Student: A single tryptophan sits in the largely helical site on our target, the CRISPR type III-B/RAMP module-associated protein Cmr5 from Cyanophyceae.

The target sequence is: MSLSAHEHIQEYLKTYKKQKLDKNDLTAVLRLSQHLRVFGLLSAVGYLNQANAQDNNEVRKRTVPVWESLLGQMVAVDKNQLSNKEELMTQIVEMTRNQPQEYMLNWRKSLLLANHWNFWARAYQED

The starting minibinder, 72 residues long, is: SRARSAAEALERLRIYVEIARGQRLNPREQRRVRRIRRRALRSGSAEEVERAIDRILEIALRASRRNWRRAQ

Structure prediction before any mutation:
């Protein structure tokens, strides 16, 4: 699990052409941990897929890339191929309806992965 | 080959109750989930349990939509 979080951070940095995590990235991961614990995985995926005239919300702009990357890698068959936010919504809703045990496993995985991201994030922080 | 047994249906119900409770339900929703679960447990009917699951899932999905708006 800890090595998996390390790989996920590296893939995020590569995807967004960053060398280190900034304060907004770390805040986004903390928010994900809180959201998963309080509201659950289905709600987190719903947040990713919210689109409206308020898309210039600065909190969302800083949050969505981190959440999509972390959650997309969690559910992907191939760790190097991210599920995008629309694929995540489809997958998680279908799990909830048809494969509830798999949904619960993925929710648990997401909580653990977010905690391990927070642990490893110090190694990737900007100076 | 028989249809899903009452025991199997009850195990599914347990999981869906957990899913719903993980969506941070308001007190009214919490009471509804408890009431639905209780009636399903008393029914002895796999069909009634599956209907309860559908109702609980609907509650969970509605709560999920409300909760992600709070995360803004």
């Amino acid at each position: 699990m800890s090595l998996s979080a390390h790989e996920h951070i590296q893939e995020y940095l590569k995807t967004y052409k960053k060398q280190k995590l900034d304060k907004n990235d770390l805040t986004a991961v903390l928010r994900l941990s809180q959201h998963l614990r309080v509201f659950g995985l289905l709600s987190a995926v719903g947040y990713l897929n919210q689109a409206n005239a308020q898309d210039n919300n600065e909190v969302r702009k800083r949050t969505v890339p981190v959440w999509e990357s972390l959650l997309g890698q969690m559910v992907a068959v191939d760790k190097n191929q991210l599920s995008n936010k629309e694929e995540l919504m489809t997958q998680i809703v279908e799990m909830t309806r048809n494969q509830p045990q798999e949904y619960m496993l993925n929710w648990r995985k997401s909580l653990l992965l977010a905690n391990h991201w927070n642990f490893w994030a110090r190694a990737y922080q900007e100076d | 080959s028989r249809a899903r047994s009452a025991a199997e249906a009850l195990e599914r119900l347990r999981i869906y109750v957990e899913i719903a409770r993980g969506q941070r339900l308001n007190p009214r929703e919490q009471r509804r989930v408890r009431r639905i679960r209780r009636r399903a447990l008393r029914s002895g009917s796999a069909e009634e349990v599956e209907r309860a699951i559908d109702r609980i899932l609907e509650i969970a999905l509605r709560a999920s939509r409300r909760n992600w708006r709070r995360a803004q």

Tutor: Every structure and binding effect here is a prediction, so any could be mistaken. Each mutant is compared with the template, the best design so far.

Student: What do Y16V, Q30E and W68A do, one in each binder helix?

Tutor: The modelled interaction gets much stronger, and this mutant becomes the template. Val16 keeps touching target Pro100 but loses tyrosine's hydrogen bonds to the Thr96 and Arg97 backbone. Trp68 lies across target Ser43, Gly46, Tyr47 and Gln50, while alanine retains just Tyr47 and a backbone bond to Ser43. Position 30 makes no lasting contact. Binder Arg12 and Gln23 gain bonds to the target backbone at Arg97 and Phe39, respectively. Smaller side chains may let the helices settle better, but no single mutation can be credited.

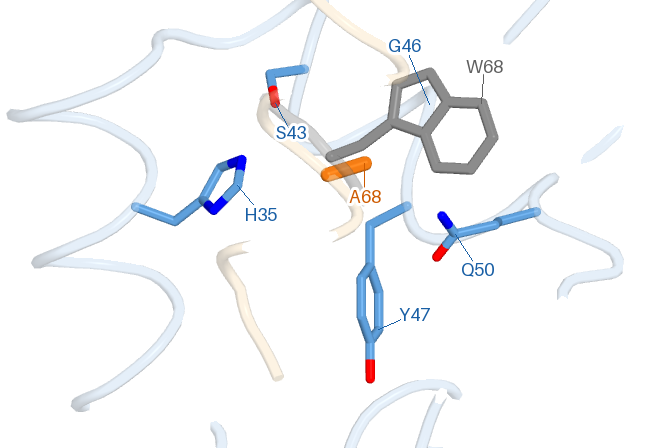
W68A near target Ser43, Tyr47 and Gln50, with the old side chain gray, the new one orange and target residues blue. Only one of the repeated predictions is pictured each time, with dashes for its possible hydrogen bonds; some don't hold up in repeat predictions, and the text doesn't count them.

Student: What about R12M and S64M?

Tutor: That mutant scores below the template, and its pose changes. In helix 1, Met12 trades target Arg97 and Pro100 for Leu42 and Thr96. In helix 3, Met64 leaves target Leu42 and Ser43 for Asn49, Glu86 and Met89. Methionine may be too long for serine's place.

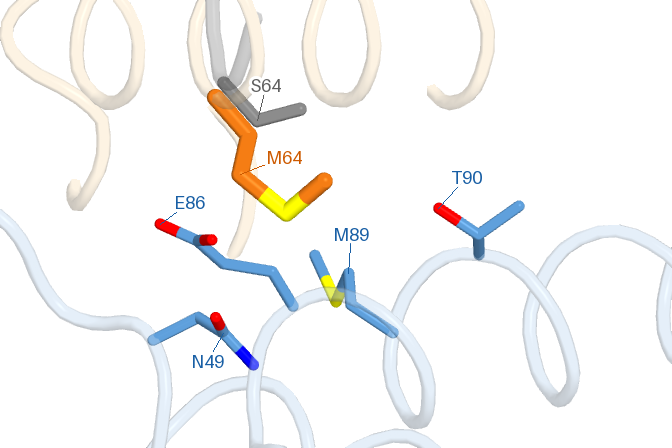
S64M near target Asn49, Glu86 and Met89, with the old binder laid onto the new pose.

Student: And L57H, N67H and A71F, all in helix 3?

Tutor: Together they are expected to hurt badly. His57 keeps leucine's contacts with target Thr96 and Arg97, adding hydrogen bonds to Thr96 and the Val93 backbone. His67 stays against target Phe39, and Phe71 reaches beyond target Tyr47 to Arg31, His35 and Trp67. Binder Ile19 loses target Met104, but the contacts hardly explain so large a drop.

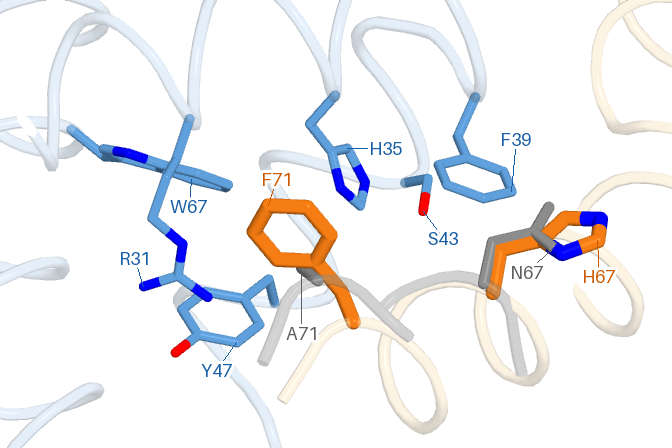
A71F and N67H with target Arg31, His35, Phe39 and Tyr47.

Student: How does L57H fare with S64A and Q72D?

Tutor: It scores about level with the template, which stays. Ala64 keeps serine's contacts with target Leu42 and Ser43, since the hydrogen bond there uses the binder's backbone. At the binder's tip, Gln72 has no steady partner, whereas Asp72 forms a salt bridge with target Arg31 and a hydrogen bond to Tyr47. That gain may offset a cost from His57.

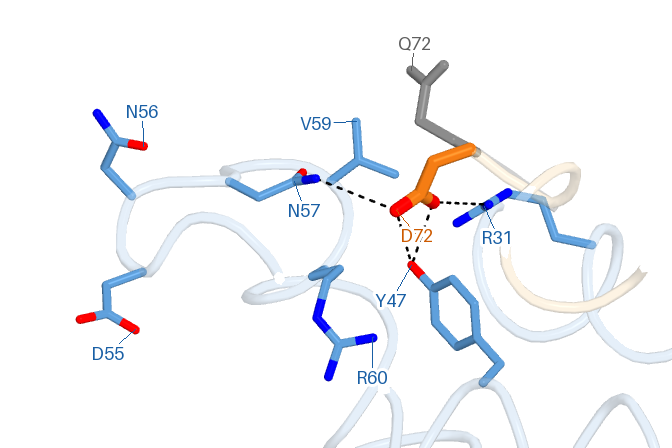
Q72D with target Arg31 and Tyr47.

Student: What happens with I15W and A60D?

Tutor: The modelled interaction gets far weaker, with no reliable pose. In the template, Ile15 of helix 1 rests on target Pro100 and Gln101, and Ala60 of helix 3 grazes target Leu42. Extra bulk, or a charge beside that leucine, could be responsible.

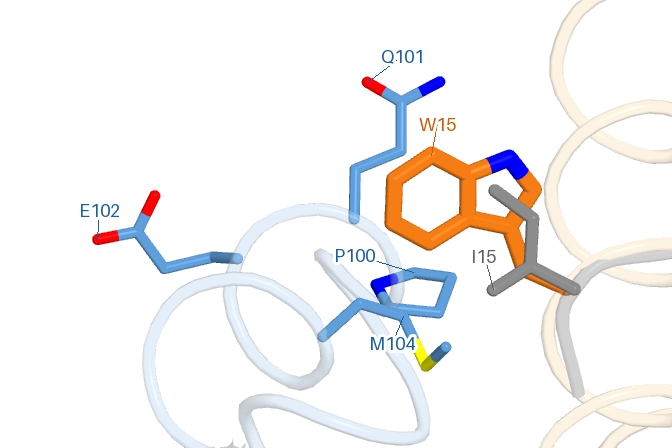
I15W, laid onto the template's pose, near target Pro100 and Gln101.

Student: And G22T with Q72D?

Tutor: This pair is expected to help, and both mutations join the template. Gly22, late in helix 1, only skims target Val38 and Phe39, while threonine offers a side chain that meets the site's tryptophan, Trp107. Asp72 again pairs its negative charge with target Arg31 and bonds to Tyr47. The backbones of binder Ala68 and Ala71 gain bonds to target Gln50 and Arg31, respectively. Either mutation, or both, could supply the benefit.

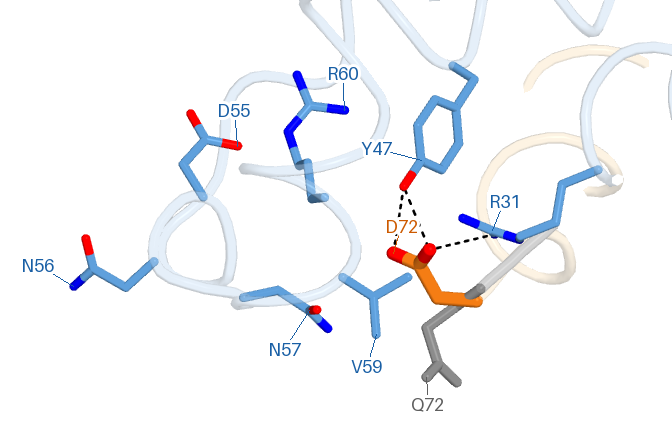
Q72D among target Arg31, Tyr47 and Val59.

Student: What do R12W, E18K and A60M do?

Tutor: They score far below the new template. Trp12 preserves arginine's contact with target Pro100 and a bond to the Arg97 backbone. Lys18 firms up a marginal contact with target Met104, and Met60 does likewise with target Leu42 while reaching Thr96. These contacts leave the decline unexplained.

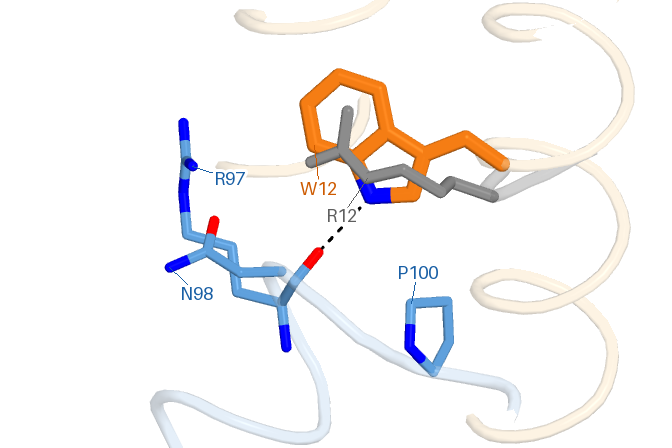
R12W beside target Arg97, Asn98 and Pro100.

Student: Suppose L57H comes with R69E?

Tutor: The modelled interaction gets much weaker. Position 69, in helix 3, only brushes target Gln50 with either charge. His57 again bonds to target Val93 and Thr96, and binder Ile19 again loses target Met104. Those bonds may not repay the cost of taking a polar ring out of water, though the charge reversal could also matter.

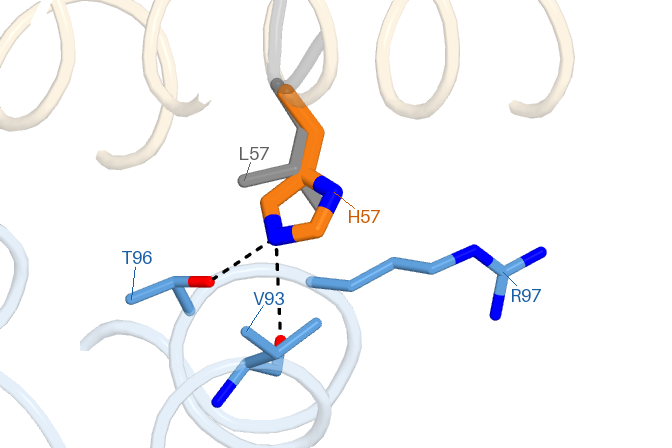
L57H with target Val93, Thr96 and Arg97.

Student: What about L57Q and L61Q?

Tutor: They are expected to hurt greatly, and no dependable pose emerges. The template's Leu57 covers target Thr96 and Arg97, and its Leu61, one turn along, covers target Leu42 and Val93. Polar amides probably make poor substitutes on this largely hydrophobic patch.

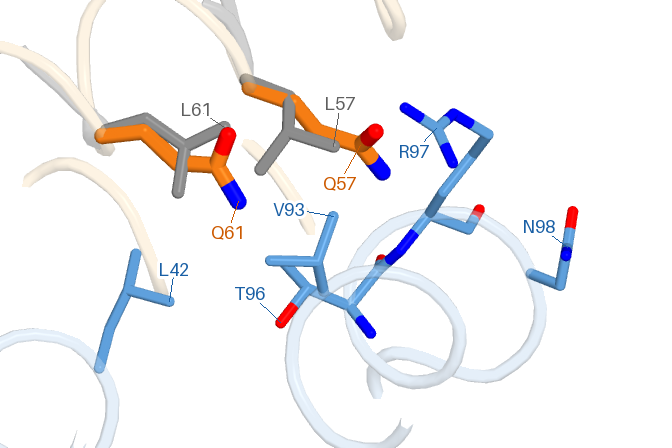
L57Q and L61Q, placed on the template's pose, near target Leu42, Val93, Thr96 and Arg97.

Student: How do E11Q and I15W fare in helix 1?

Tutor: This mutant scores below the template. Position 11 scarcely reaches target Gln101 either way. Trp15 adds target Met104 to isoleucine's contacts, but binder Val16 loses target Pro100, binder Ile19 loses Met104, and binder Ala68 loses its bond to target Ser43. The large ring seems to displace its neighbours.

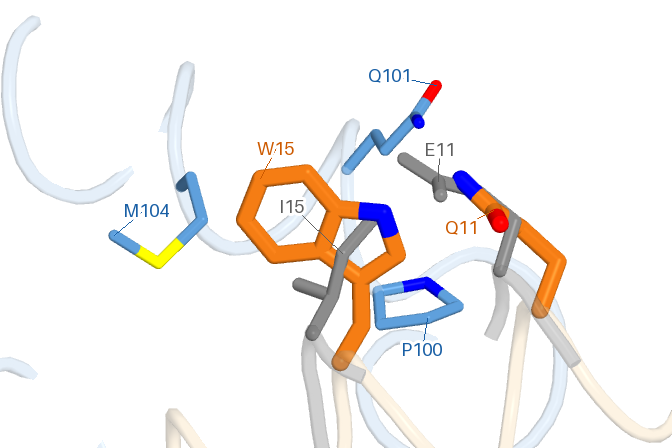
I15W and E11Q with target Pro100, Gln101 and Met104.

Student: And L57H with D72N?

Tutor: The modelled interaction weakens sharply, leaving the pose uncertain. Asparagine resembles aspartate but lacks the charge for a salt bridge with target Arg31. Leucine also disappears from beside target Thr96 and Arg97, so the two effects cannot be separated.

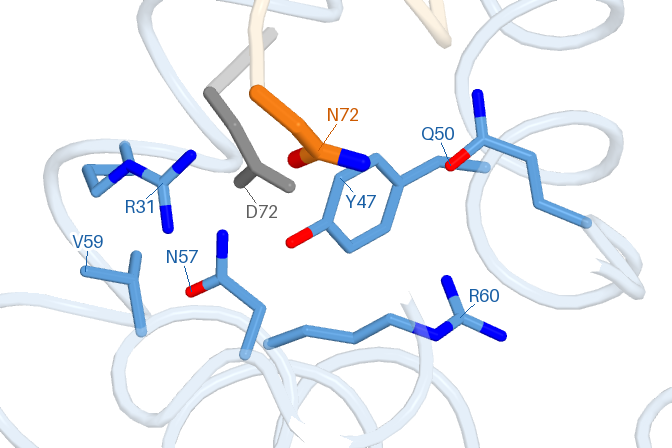
D72N, laid onto the template's pose, near target Arg31 and Tyr47.

Student: What comes of R12Q, I15F and D54P?

Tutor: They score far below the template, without a trustworthy pose. The template's Arg12 and Ile15 both touch target Pro100, and its Asp54 forms a salt bridge with target Arg97. Proline removes that charge and, lacking a backbone amide hydrogen, may also distort helix 3.

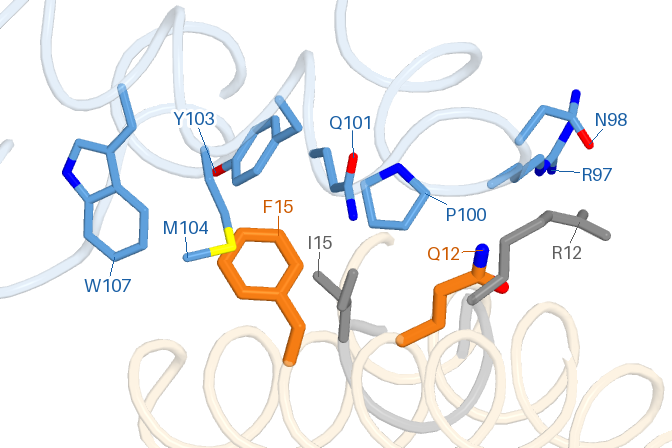
I15F and R12Q near target Arg97, Pro100 and Gln101.

Student: And Q23V, I53Y and N67P?

Tutor: These are expected to hurt severely, and the binder's placement is unclear. Valine cannot reproduce Gln23's hydrogen bond to the target's Phe39 backbone. Tyrosine adds bulk where Ile53 just grazes target Arg97. Proline replaces Asn67, which leans on target Phe39, and could kink helix 3.

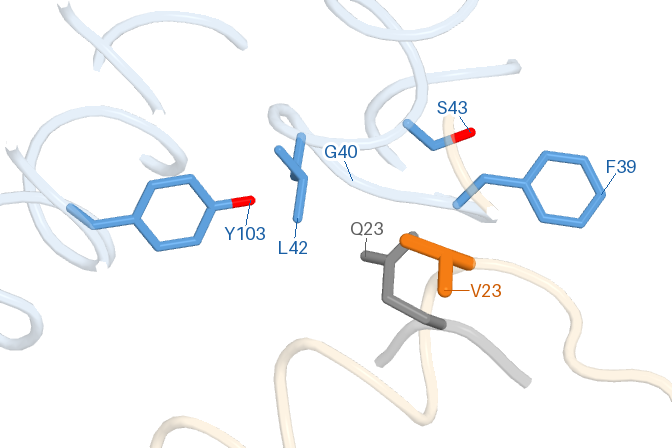
Q23V near target Phe39, Gly40 and Leu42.

Student: What about L57F and A71M?

Tutor: The modelled interaction gets far weaker. Phe57 adds target Val93 to leucine's contacts, but binder Leu61 loses that same valine and binder Ile19 loses target Met104. Met71 keeps target Tyr47 and gains His35, yet gives up the backbone bond to Arg31. Both replacements are hydrophobic, so size or shape is the likelier problem.

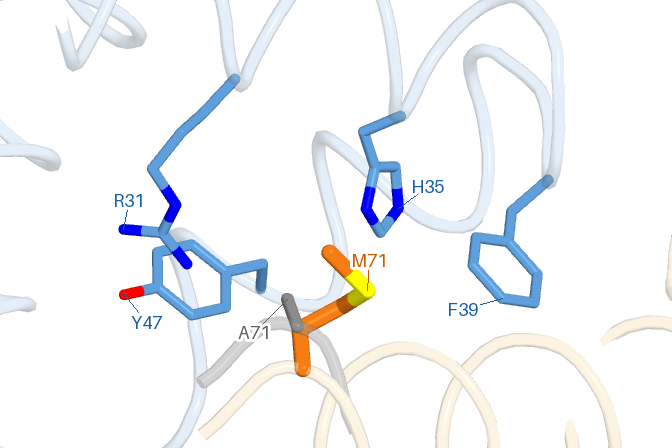
A71M with target Arg31, His35 and Tyr47.

Student: How do I15A and T22F compare?

Tutor: They score below the template. Ala15 holds target Pro100 but no longer reaches Gln101. Phe22 keeps target Trp107 and spreads over Val38, Phe39 and Gly40, while binder Gln23 loses its bond to that Phe39. The wider aromatic contact apparently fails to cover the losses.

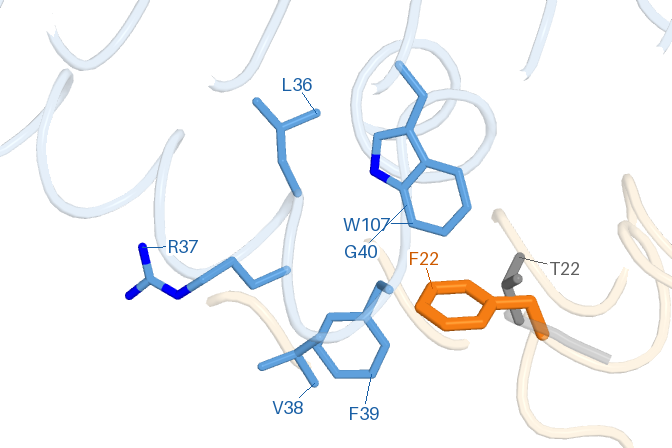
T22F with target Val38, Phe39, Gly40 and Trp107.

Student: What do V16L, T22H and A68F do?

Tutor: The modelled interaction is about unchanged, so the template stays. Leu16 leaves target Pro100 and merely skims Thr96, while His22 meets target Trp107 as threonine does. Phe68 covers target Ser43, Gly46, Tyr47 and Gln50 but lacks alanine's backbone bonds, and binder Leu61 and Ser64 lose contacts too. Added packing may roughly balance the losses.

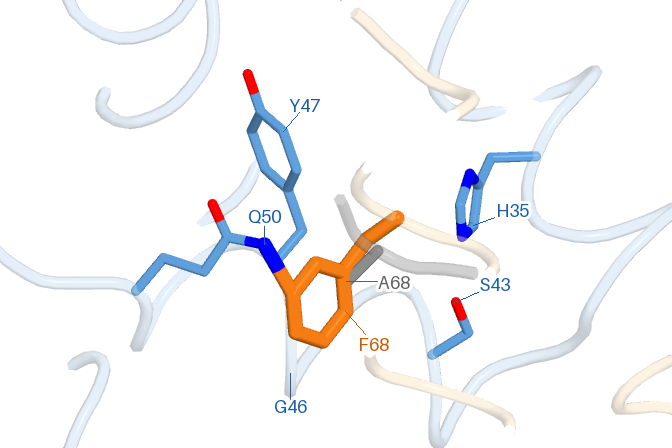
A68F with target Ser43, Gly46, Tyr47 and Gln50.

Student: And D54W with L57Q?

Tutor: That pair is expected to hurt a great deal, and gives no convincing pose. The template holds target Arg97 in two ways, through Asp54's charge and Leu57's packing. These mutations remove the charge and probably disturb the packing.

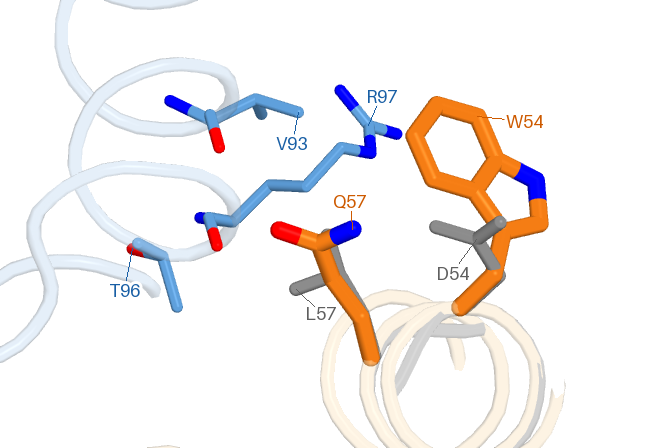
L57Q and D54W, placed on the template's pose, near target Val93, Thr96 and Arg97.

Student: What about R24M, L57E and A68Y?

Tutor: The mutant scores far below the template, with its pose unresolved. It replaces the loop arginine lying on target Val38 and Phe39, and enlarges the alanine against target Tyr47. Glu57 might seem a partner for target Arg97, but putting a charge in leucine's packed position is plausibly costly.

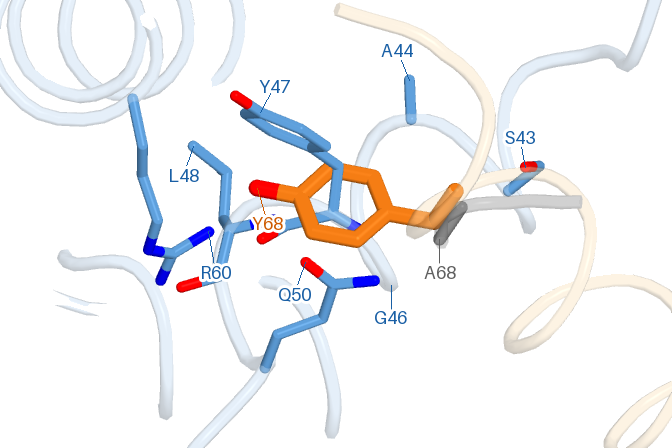
A68Y, laid onto the template's pose, near target Ser43, Tyr47 and Gln50.

Student: How do L57K, R69V and A71K fare?

Tutor: The modelled interaction gets much weaker, and no pose is credible. Arg69 has little contact to lose. The lysines bring positive charges where Leu57 meets target Arg97 and Ala71 meets target Arg31, so repulsion may contribute.

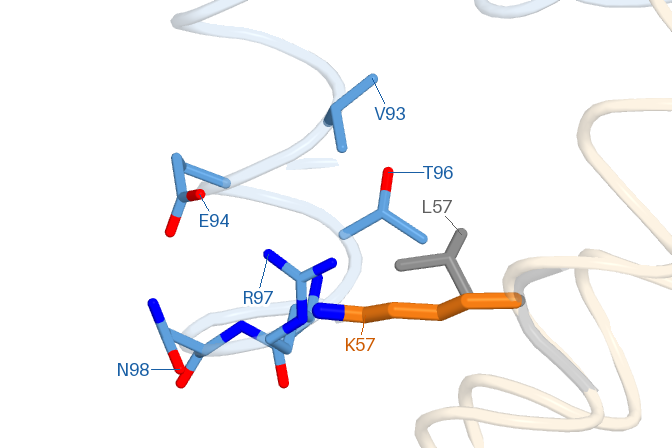
L57K, placed on the template's pose, near target Val93, Thr96 and Arg97.

Student: Which design comes out best overall?

Tutor: The one carrying Y16V, Q30E and W68A, followed by G22T and Q72D. It scores far above the start, with a confidently predicted interface.

Its sequence is: SRARSAAEALERLRIVVEIARTQRLNPREERRVRRIRRRALRSGSAEEVERAIDRILEIALRASRRNARRAD

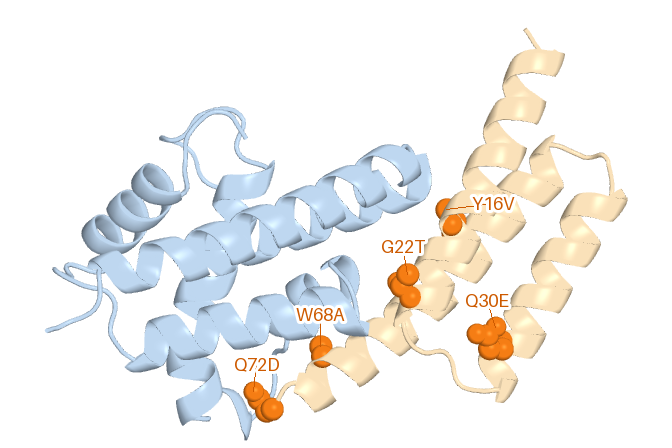
The whole final complex, with the target pale blue, the binder pale orange and side chains that differ from the start as orange spheres.

Student: So what does this target want from a binder?

Tutor: The predictions favor two helices with modestly sized contact residues, though the mutations come in groups, so individual preferences are inferred. On helix 1, hydrophobic Ile15, Val16 and Ile19 surround target Pro100, and Thr22 meets target Trp107. Binder Arg12 and Gln23 donate hydrogen bonds to the target's backbone.

On helix 3, the models favor leucines at 57 and 61 against target Leu42, Val93, Thr96 and Arg97. Small residues at binder positions 64, 68 and 71 go with backbone bonds to the target, although 68 can accommodate phenylalanine. Binder Asp54 and Asp72 supply negative charges for target Arg97 and Arg31.

The predictions argue against replacing Leu57, enlarging binder positions 15 or 71, putting proline in helix 3, or setting lysines beside the target's arginines. Extra contacts alone are not expected to help, especially when neighbouring residues lose theirs.